# Tuning a nanobody against a SnoaL-like protein

The starting design is a 125-residue nanobody, modelled against a mostly helical patch of a SnoaL-like domain-containing protein.

Target sequence: MQALEKTLAQRTAFADTWIGAWNSRDLDRVLALYAEDSEMVSDKIIKLGFDPNGRLRGKDNLRAYWGRALPLRPKLHFTLINAFVSPDSLVVFYRDELGHEICEYLRLNADGKIVQGSANHLHG

Starting nanobody: AVQLQASGGGFVQPGGSLRLSCAASGFTFDYYTMGWFRQAPGKEREFVSAISVSEGITYYADSVKGRFTISRDNSKNTVYLQMNSLRAEDTATYYCAALDPGALYLDDPEKYDYWGQGTQVTVSS

This is the structural model for those sequences.
């Protein structure tokens, strides 16, 4: 099995899983993809008042953040456009229910859990 | 209780075809990448194929690429393996399995949370 072909298949399948988790609106399903000590960076963290630098660490903090964010988006639906890969990470390129395009950077540990994530929007 | 029930195995001559089915219950099927593995007597369990949650991404071991096709029907909670151009070396017990959602390695059997009981495929003249 070619290492690059295997990596692409694995990361693309992970991207599909990640999109499906968000579309289920089941926060436990989303958080199951994240490591206990994972870090998230997003402008939405600032907007919702969780951290002035837009950075949160740890599943408990992510649960609090996404638990407040998810109800504000009752029509949430992500459509996977593509995935990009590196040796230890991927970028999930997707479109949300408002037509906005996002690149979600996700760095994975050896067990395949997300240890670092950032939401990257087309417009600031 | 989680169940993965594989069926469709049997005896077939070389060059023949079989279609395996794996019906799932007791968990949310759409949340899981599904895989097929096989194990011949005296050999380690080996990866055959996997399919992502939305059925758009498939992956195959080199030994079966071009001959086997994995598919899924989320409305029926079922994953399939169409096996064409069968060879004697395809003789094995075939197992379906559900991948830990956060697992990186599609071909590592230790990363699969749920396993079926298997169905025997025998390719012989």
């Amino acid at each position: 099995m070619q290492a690059l072909e295997k990596t692409l298949a694995q990361r693309t399948a992970f991207a599909d899983t990640w999109i499906g988790a968000w579309n289920s609106r089941d926060l436990d399903r989303v958080l199951a993809l994240y490591a206990e000590d994972s870090e998230m960076v997003s402008d939405k963290i600032i907007k919702l008042g969780f951290d002035p630098n837009g950075r949160l660490r740890g599943k408990d903090n992510l649960r609090a953040y996404w638990g407040r964010a998810l109800p504000l988006r009752p029509k949430l639906h992500f459509t996977l456009i593509n995935a990009f890969v590196s040796p230890d990470s991927l970028v999930v390129f997707y479109r949300d229910e408002l037509g906005h395009e996002i690149c979600e950077y996700l760095r994975l540990n050896a067990d395949g859990k997300i240890v670092q994530g950032s939401a990257n929007h087309l417009h600031g | 209780a989680v169940q993965l029930q594989a069926s469709g195995g049997g005896f077939v001559q070389p060059g023949g075809s079989l279609r395996l089915s794996c019906a799932a219950s007791g968990f949310t099927f759409d949340y899981y990448t599904m895989g097929w593995f096989r194990q011949a007597p005296g050999k380690e369990r080996e990866f055959v194929s996997a399919i992502s949650v939305s059925e758009g991404i498939t992956y195959y071991a080199d030994s079966v690429k071009g001959r086997f096709t994995i598919s899924r029907d989320n409305s029926k909670n079922t994953v399939y393996l169409q096996m064409n151009s069968l060879r004697a070396e395809d003789t094995a017990t075939y197992y379906c399995a559900a991948l830990d959602p956060g697992a990186l390695y599609l071909d590592d059997p230790e990363k699969y949370d749920y396993w079926g009981q298997g169905t025997q495929v025998t390719v012989s003249s």

The nanobody's CDR2 loop gathers around target Asp16, hydrogen bonding to it through Ser52, Ser54 and the backbone of Val53. CDR1 rests Tyr31 against target Ser24 and Arg29, while CDR3 lays Leu104 and Leu106 on the surface. Binder Lys65 and Asp107 form salt bridges with target Glu5 and Lys6, respectively.

Numbering runs sequentially along each chain and follows no antibody scheme. Every structure and binding outcome here comes from computation rather than experiment. Each step changes the parent sequence, meaning the best design so far.

## 1. Y31W and I57V

Binder Tyr31 starts against target Ser24 and Arg29, and Ile57 against Thr12 and Asp16. According to the structural model, the pair increases binding, so both changes carry forward.

Trp31 now meets target Asp26 and Arg29, Val57 meets Thr12 and Ala13, and binder Asp62 gains a hydrogen bond to target Gln2. Either change could be improving the fit.

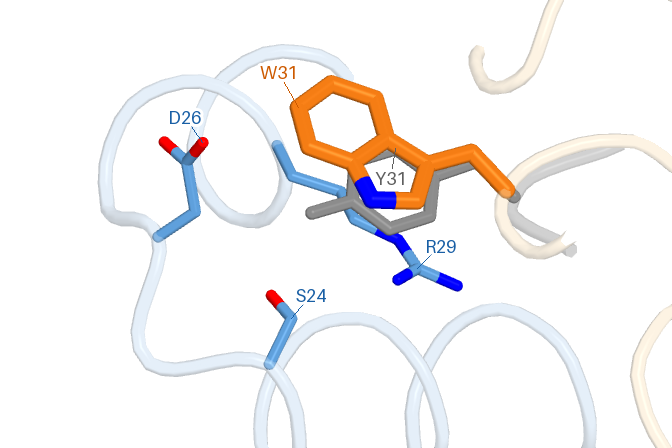
Y31W beside target Ser24, Asp26 and Arg29, with the old side chain gray, the new one orange and target residues blue. These views use one predicted model apiece and draw its polar contacts as dashes; a bond that most other predictions lack is treated as absent in the text.

## 2. G102D

Binder Gly102 hydrogen bonds through its backbone to target Lys113. The predicted binding outlook for G102D is strongly negative, and the parent sequence stays.

The model cannot place this variant reliably. An acid near a lysine looks attractive, but the loop may need glycine's small size or backbone freedom.

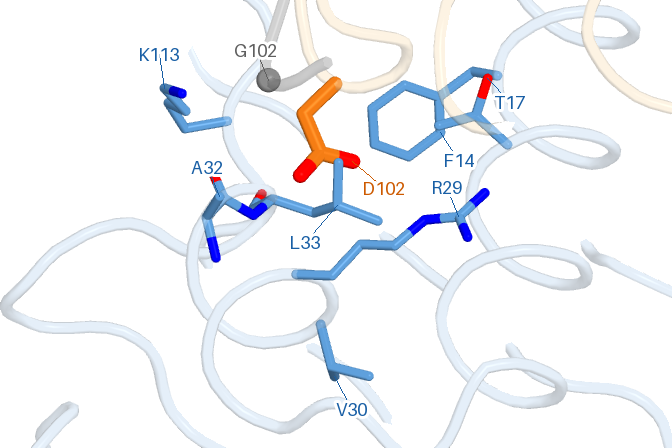
G102D overlaid on the earlier pose, near target Arg29, Ala32, Leu33 and Lys113.

## 3. D30Q, S52K and S54R

Binder Asp30 grazes target Arg29, while both serines hydrogen bond to Asp16. Carrying these changes, the binder is predicted to bind far more weakly than the parent sequence, so they are dropped.

No dependable pose emerges. Long, positive side chains probably cannot reproduce the serines' short-range bonds, though no single change is isolated.

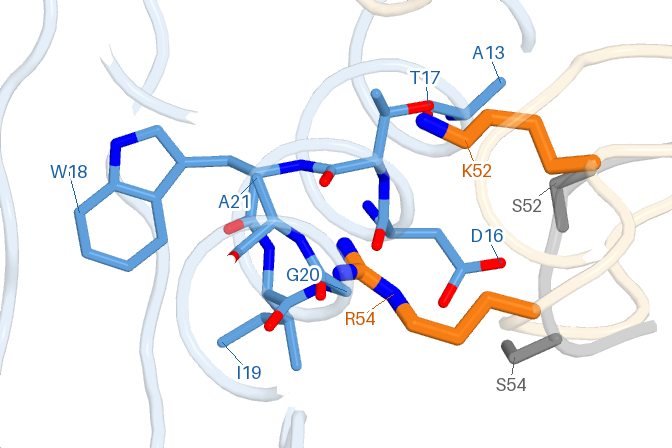
S52K and S54R overlaid on the earlier pose, around target Ala13, Asp16 and Thr17.

## 4. V53L

Binder Val53 leans on target Asp16 and bonds to it through the backbone. In the model, V53L increases binding, and it joins the parent sequence.

Leu53 keeps both contacts and reaches target Thr17, while binder Leu106 gains a backbone hydrogen bond to target Gln10. The longer side chain may help seat the nanobody on the helix.

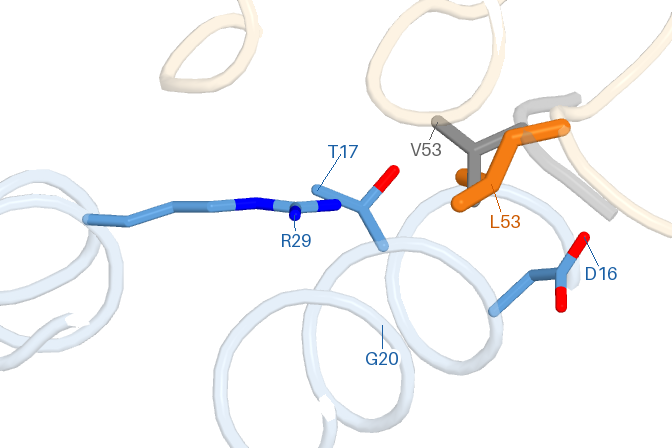
V53L beside target Asp16, Thr17, Gly20 and Arg29.

## 5. T33H, S54R and G102D

Binder Thr33 brushes target Thr17, Ser54 bonds to Asp16, and Gly102 bonds to Lys113. The computed outlook is strongly negative, and the trio is set aside.

Its placement is uncertain. G102D was damaging alone and could explain the loss, leaving little to learn about its companions.

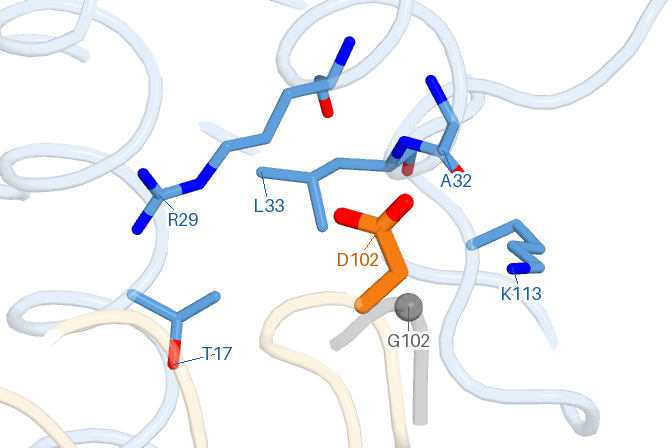
G102D overlaid on the earlier pose, near target Thr17, Ala32, Leu33 and Lys113.

## 6. S52L and L106Y

Binder Ser52 touches target Ala13 and bonds to Asp16, while Leu106 lies against Ala9 and Gln10. With both replaced, the modelled interaction is far weaker, and neither change is kept.

There is no trustworthy pose. Leucine lacks serine's bonding hydroxyl and tyrosine may crowd the helix, so either could be responsible.

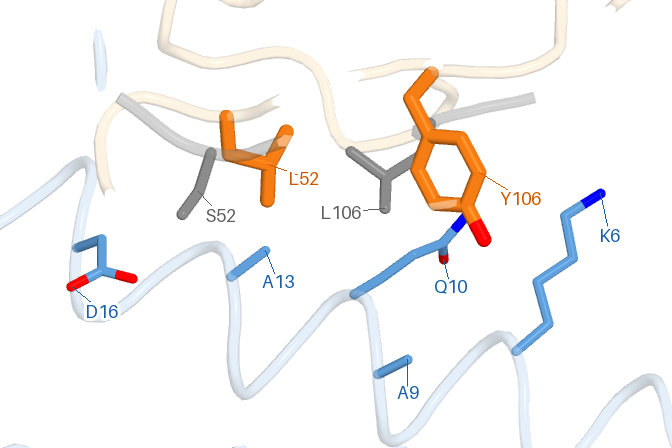
S52L and L106Y with target Ala9, Gln10, Ala13 and Asp16.

## 7. V57S, Y105S and D107Q

Binder Val57 covers target Ala9, Thr12 and Ala13, Tyr105 bonds to the backbone of Ala110, and Asp107 pairs with Lys6. According to the model, these changes sharply decrease binding, so the parent sequence stands.

The variant finds no convincing position. Giving up nonpolar packing, tyrosine's reach and a charge pair together may be too costly.

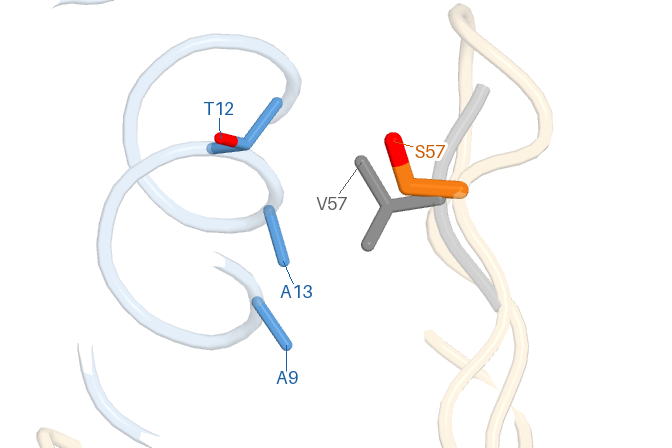
V57S overlaid on the earlier pose, beside target Ala9, Thr12 and Ala13.

## 8. Y59T

Binder Tyr59 spans target Glu5, Lys6 and Ala9. The predicted outlook for Y59T is very poor, and tyrosine stays.

The new contacts cannot be read with confidence. Threonine is probably too short to cover the helical turn that the ring occupies.

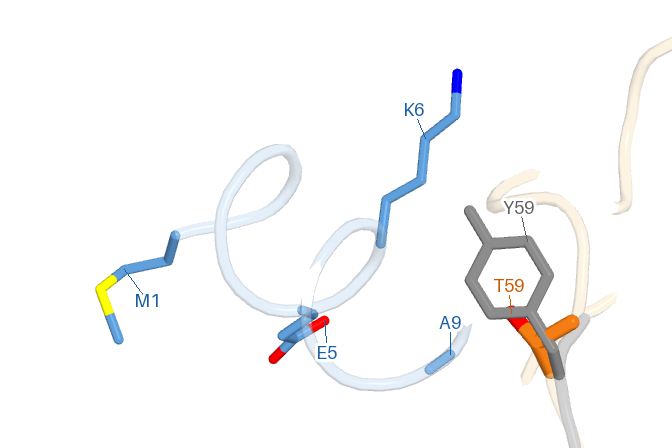
Y59T beside target Met1, Glu5, Lys6 and Ala9.

## 9. L106W

Binder Leu106 nestles against target Ala9 and Gln10, with a backbone bond to the latter. Carrying L106W, the binder is expected to hold far more weakly than the parent sequence, so leucine remains.

No reliable complex results. A broad, rigid ring may not fit this close to the helix, which would also be consistent with step 6.

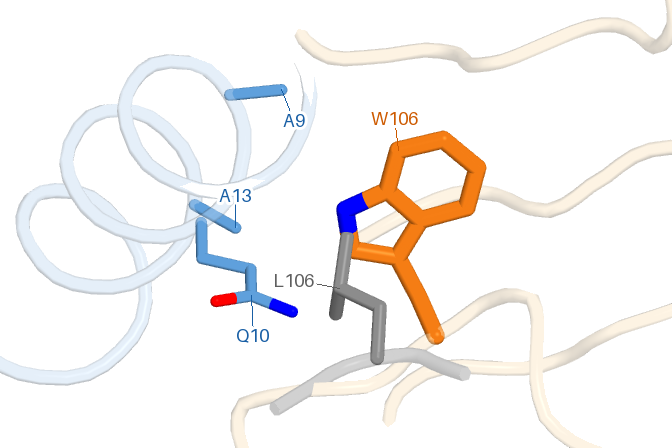
L106W beside target Ala9, Gln10 and Ala13.

## 10. V57S and Y105W

Binder Val57 sits on target Ala9, Thr12 and Ala13, and Tyr105 bonds to Ala110's backbone. The model predicts a large drop in binding, and the pair is discarded.

The pose is unresolved. Serine offers less nonpolar surface and tryptophan lacks tyrosine's hydroxyl, but their effects cannot be separated.

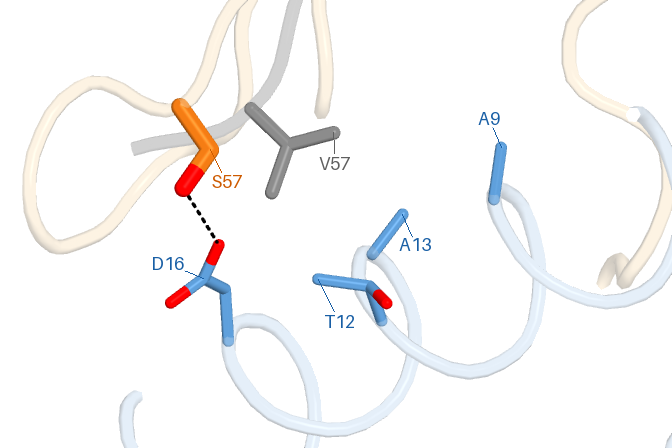
V57S beside target Ala9, Thr12, Ala13 and Asp16.

## 11. V57I, G102A and L106Y

Binder Val57 and Leu106 both touch the helix around target Ala9, while Gly102 bonds to Lys113. The computed outlook is strongly negative, and nothing carries forward.

Docking is again uncertain. Since the starting interface accommodates Ile57, added bulk at 102 or 106 is the likelier cause.

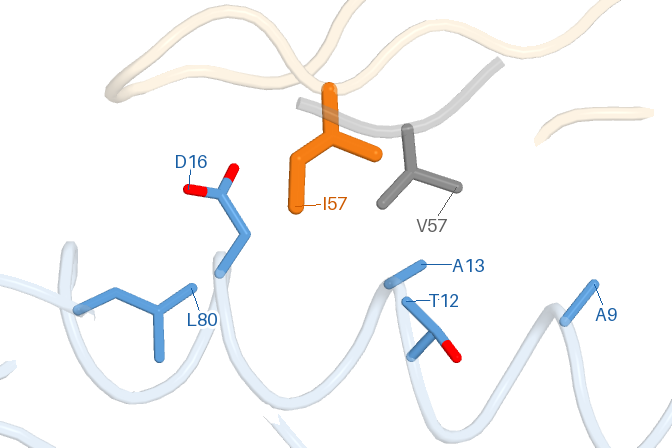
V57I near target Ala9, Thr12, Ala13 and Asp16.

## 12. Y59W

The ring of binder Tyr59 lies across target Glu5, Lys6 and Ala9. With tryptophan there, the predicted interaction is far weaker, so the parent sequence is retained.

The model settles on no clear pose. Alongside Y59T, this suggests that the site needs something close to tyrosine's size and shape, beyond just an aromatic ring.

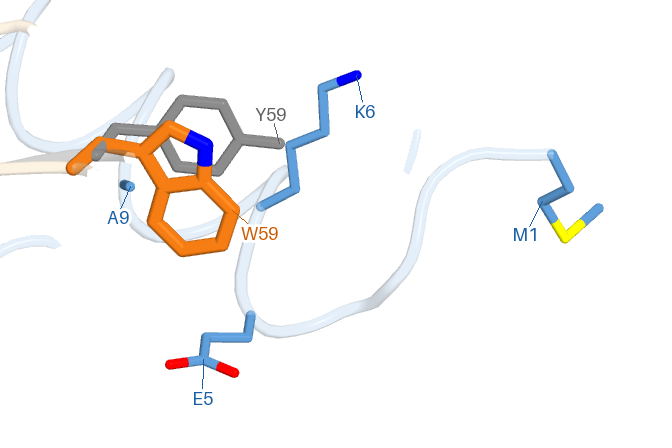
Y59W beside target Met1, Glu5, Lys6 and Ala9.

## 13. W31A and Y105N

Binder Trp31 contacts target Ser24, Asp26 and Arg29, and Tyr105 reaches Ala110's backbone. In the model, the pair greatly decreases binding and is left behind.

No credible arrangement appears. Alanine probably sacrifices packing, and asparagine may fall short of the hydrogen bond. Either loss could matter.

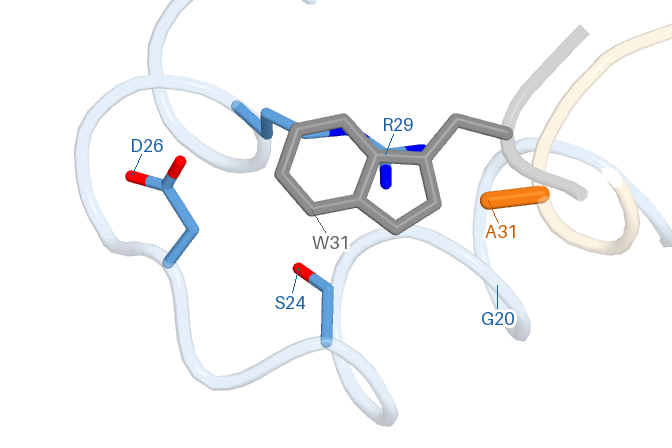
W31A near target Gly20, Ser24, Asp26 and Arg29.

## 14. S52T and Y59W

Binder Ser52 bonds to target Asp16, and Tyr59 covers Glu5, Lys6 and Ala9. The predicted outlook is strongly negative, leaving the parent sequence in place.

The complex cannot be modelled confidently. Y59W alone does similar damage, so whether position 52 accepts threonine remains open.

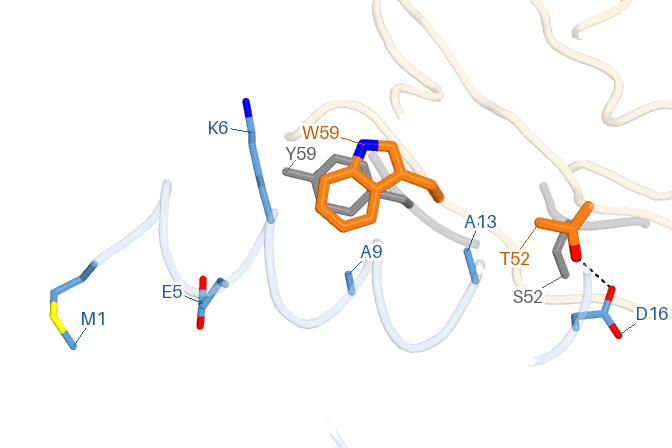
Y59W and S52T with target Glu5, Lys6, Ala9, Ala13 and Asp16.

## 15. G56T

Binder Gly56 has no consistent contact with the target. Carrying G56T, the binder forms a stronger predicted interaction than the parent sequence, and the change is kept.

Thr56 only skims target Asp16, so contacts hardly explain the gain. Replacing a flexible glycine may steady CDR2.

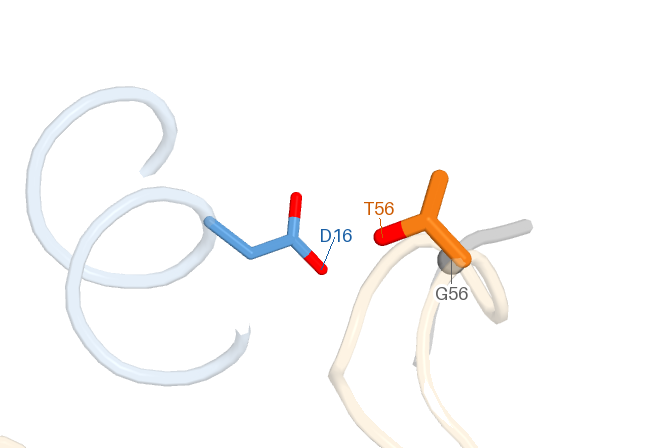
G56T beside target Asp16.

## 16. W31Y, L53V and E55G

Binder Trp31 rests on target Ser24, Asp26 and Arg29, Leu53 meets Asp16 and Thr17, and Glu55 grazes Asp16. According to the model, the combination increases binding, and it becomes the parent sequence.

The restored Tyr31 touches target Ser24 and Arg29, the restored Val53 keeps leucine's contacts, and Gly55 remains at the fringe. Removing a negative charge near Asp16 may ease repulsion, but E55G is not tested alone.

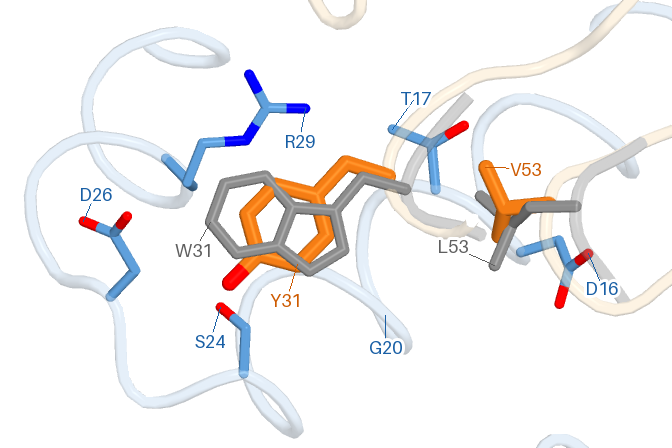
L53V and W31Y with target Asp16, Thr17, Ser24, Asp26 and Arg29.

## 17. G102E

Binder Gly102 now makes only glancing contact with target Ala32, Leu33 and Lys113. The computed outlook for G102E is strongly negative, so glycine stays.

Glu102 presses against target Ala32 and forms a salt bridge with Lys113, contacts that do not explain the loss. As with aspartate, fitting a side chain here may cost more than a charge pair returns.

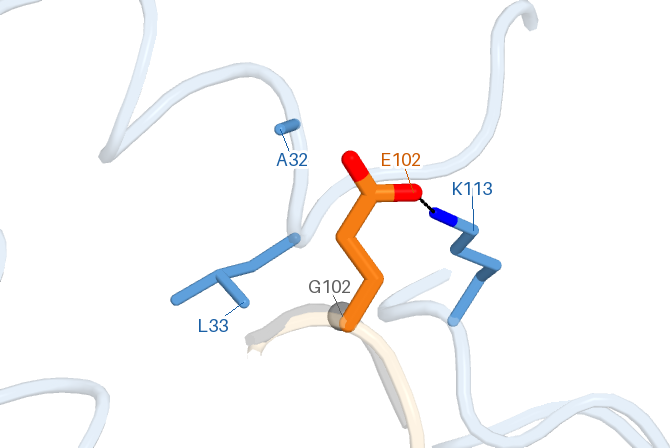
G102E beside target Ala32, Leu33 and Lys113.

## What this target wants from a binder

The best design comes from step 16 and differs from the start by E55G, G56T and I57V. Its predicted binding is far better, and its interface is modelled with confidence.

Final nanobody: AVQLQASGGGFVQPGGSLRLSCAASGFTFDYYTMGWFRQAPGKEREFVSAISVSGTVTYYADSVKGRFTISRDNSKNTVYLQMNSLRAEDTATYYCAALDPGALYLDDPEKYDYWGQGTQVTVSS

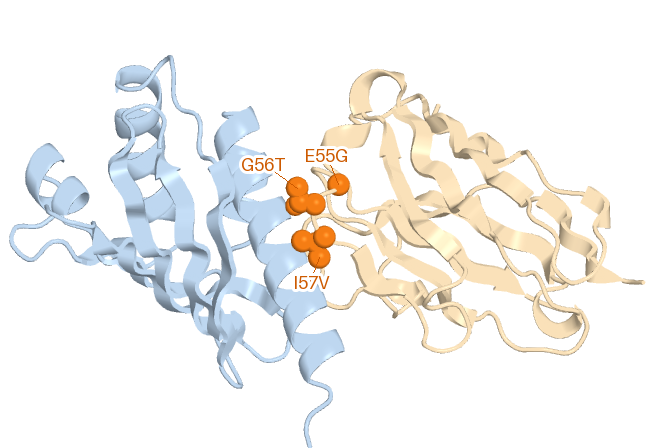
The final complex, with the target pale blue, the binder pale orange and side chains that differ from the start as orange spheres.

The predictions favor small hydrogen-bond donors around target Asp16, supplied by binder Ser52, Ser54 and the Val53 backbone. Beside them, the best design has uncharged Gly55 and Thr56. Along the same target helix, the preferred packing comes from a compact Val57, the ring of Tyr59 and an aliphatic Leu106.

Around that core, binder Tyr31 lays a ring against target Arg29, Leu104 offers nonpolar contact to Phe14 and Leu108, and Tyr105 bonds to Ala110's backbone. Binder Lys65 and Asp107 complement target Glu5 and Lys6. None of these outer positions is tested alone.

The clearest things to avoid, by these predictions, are acids in place of Gly102, threonine or tryptophan at 59, and tryptophan at 106. Combined changes also argue, less directly, against bulky residues at 52 and 54, serine at 57 and replacing Tyr105. On this surface, the models favor a close fit over extra bulk or an extra salt bridge.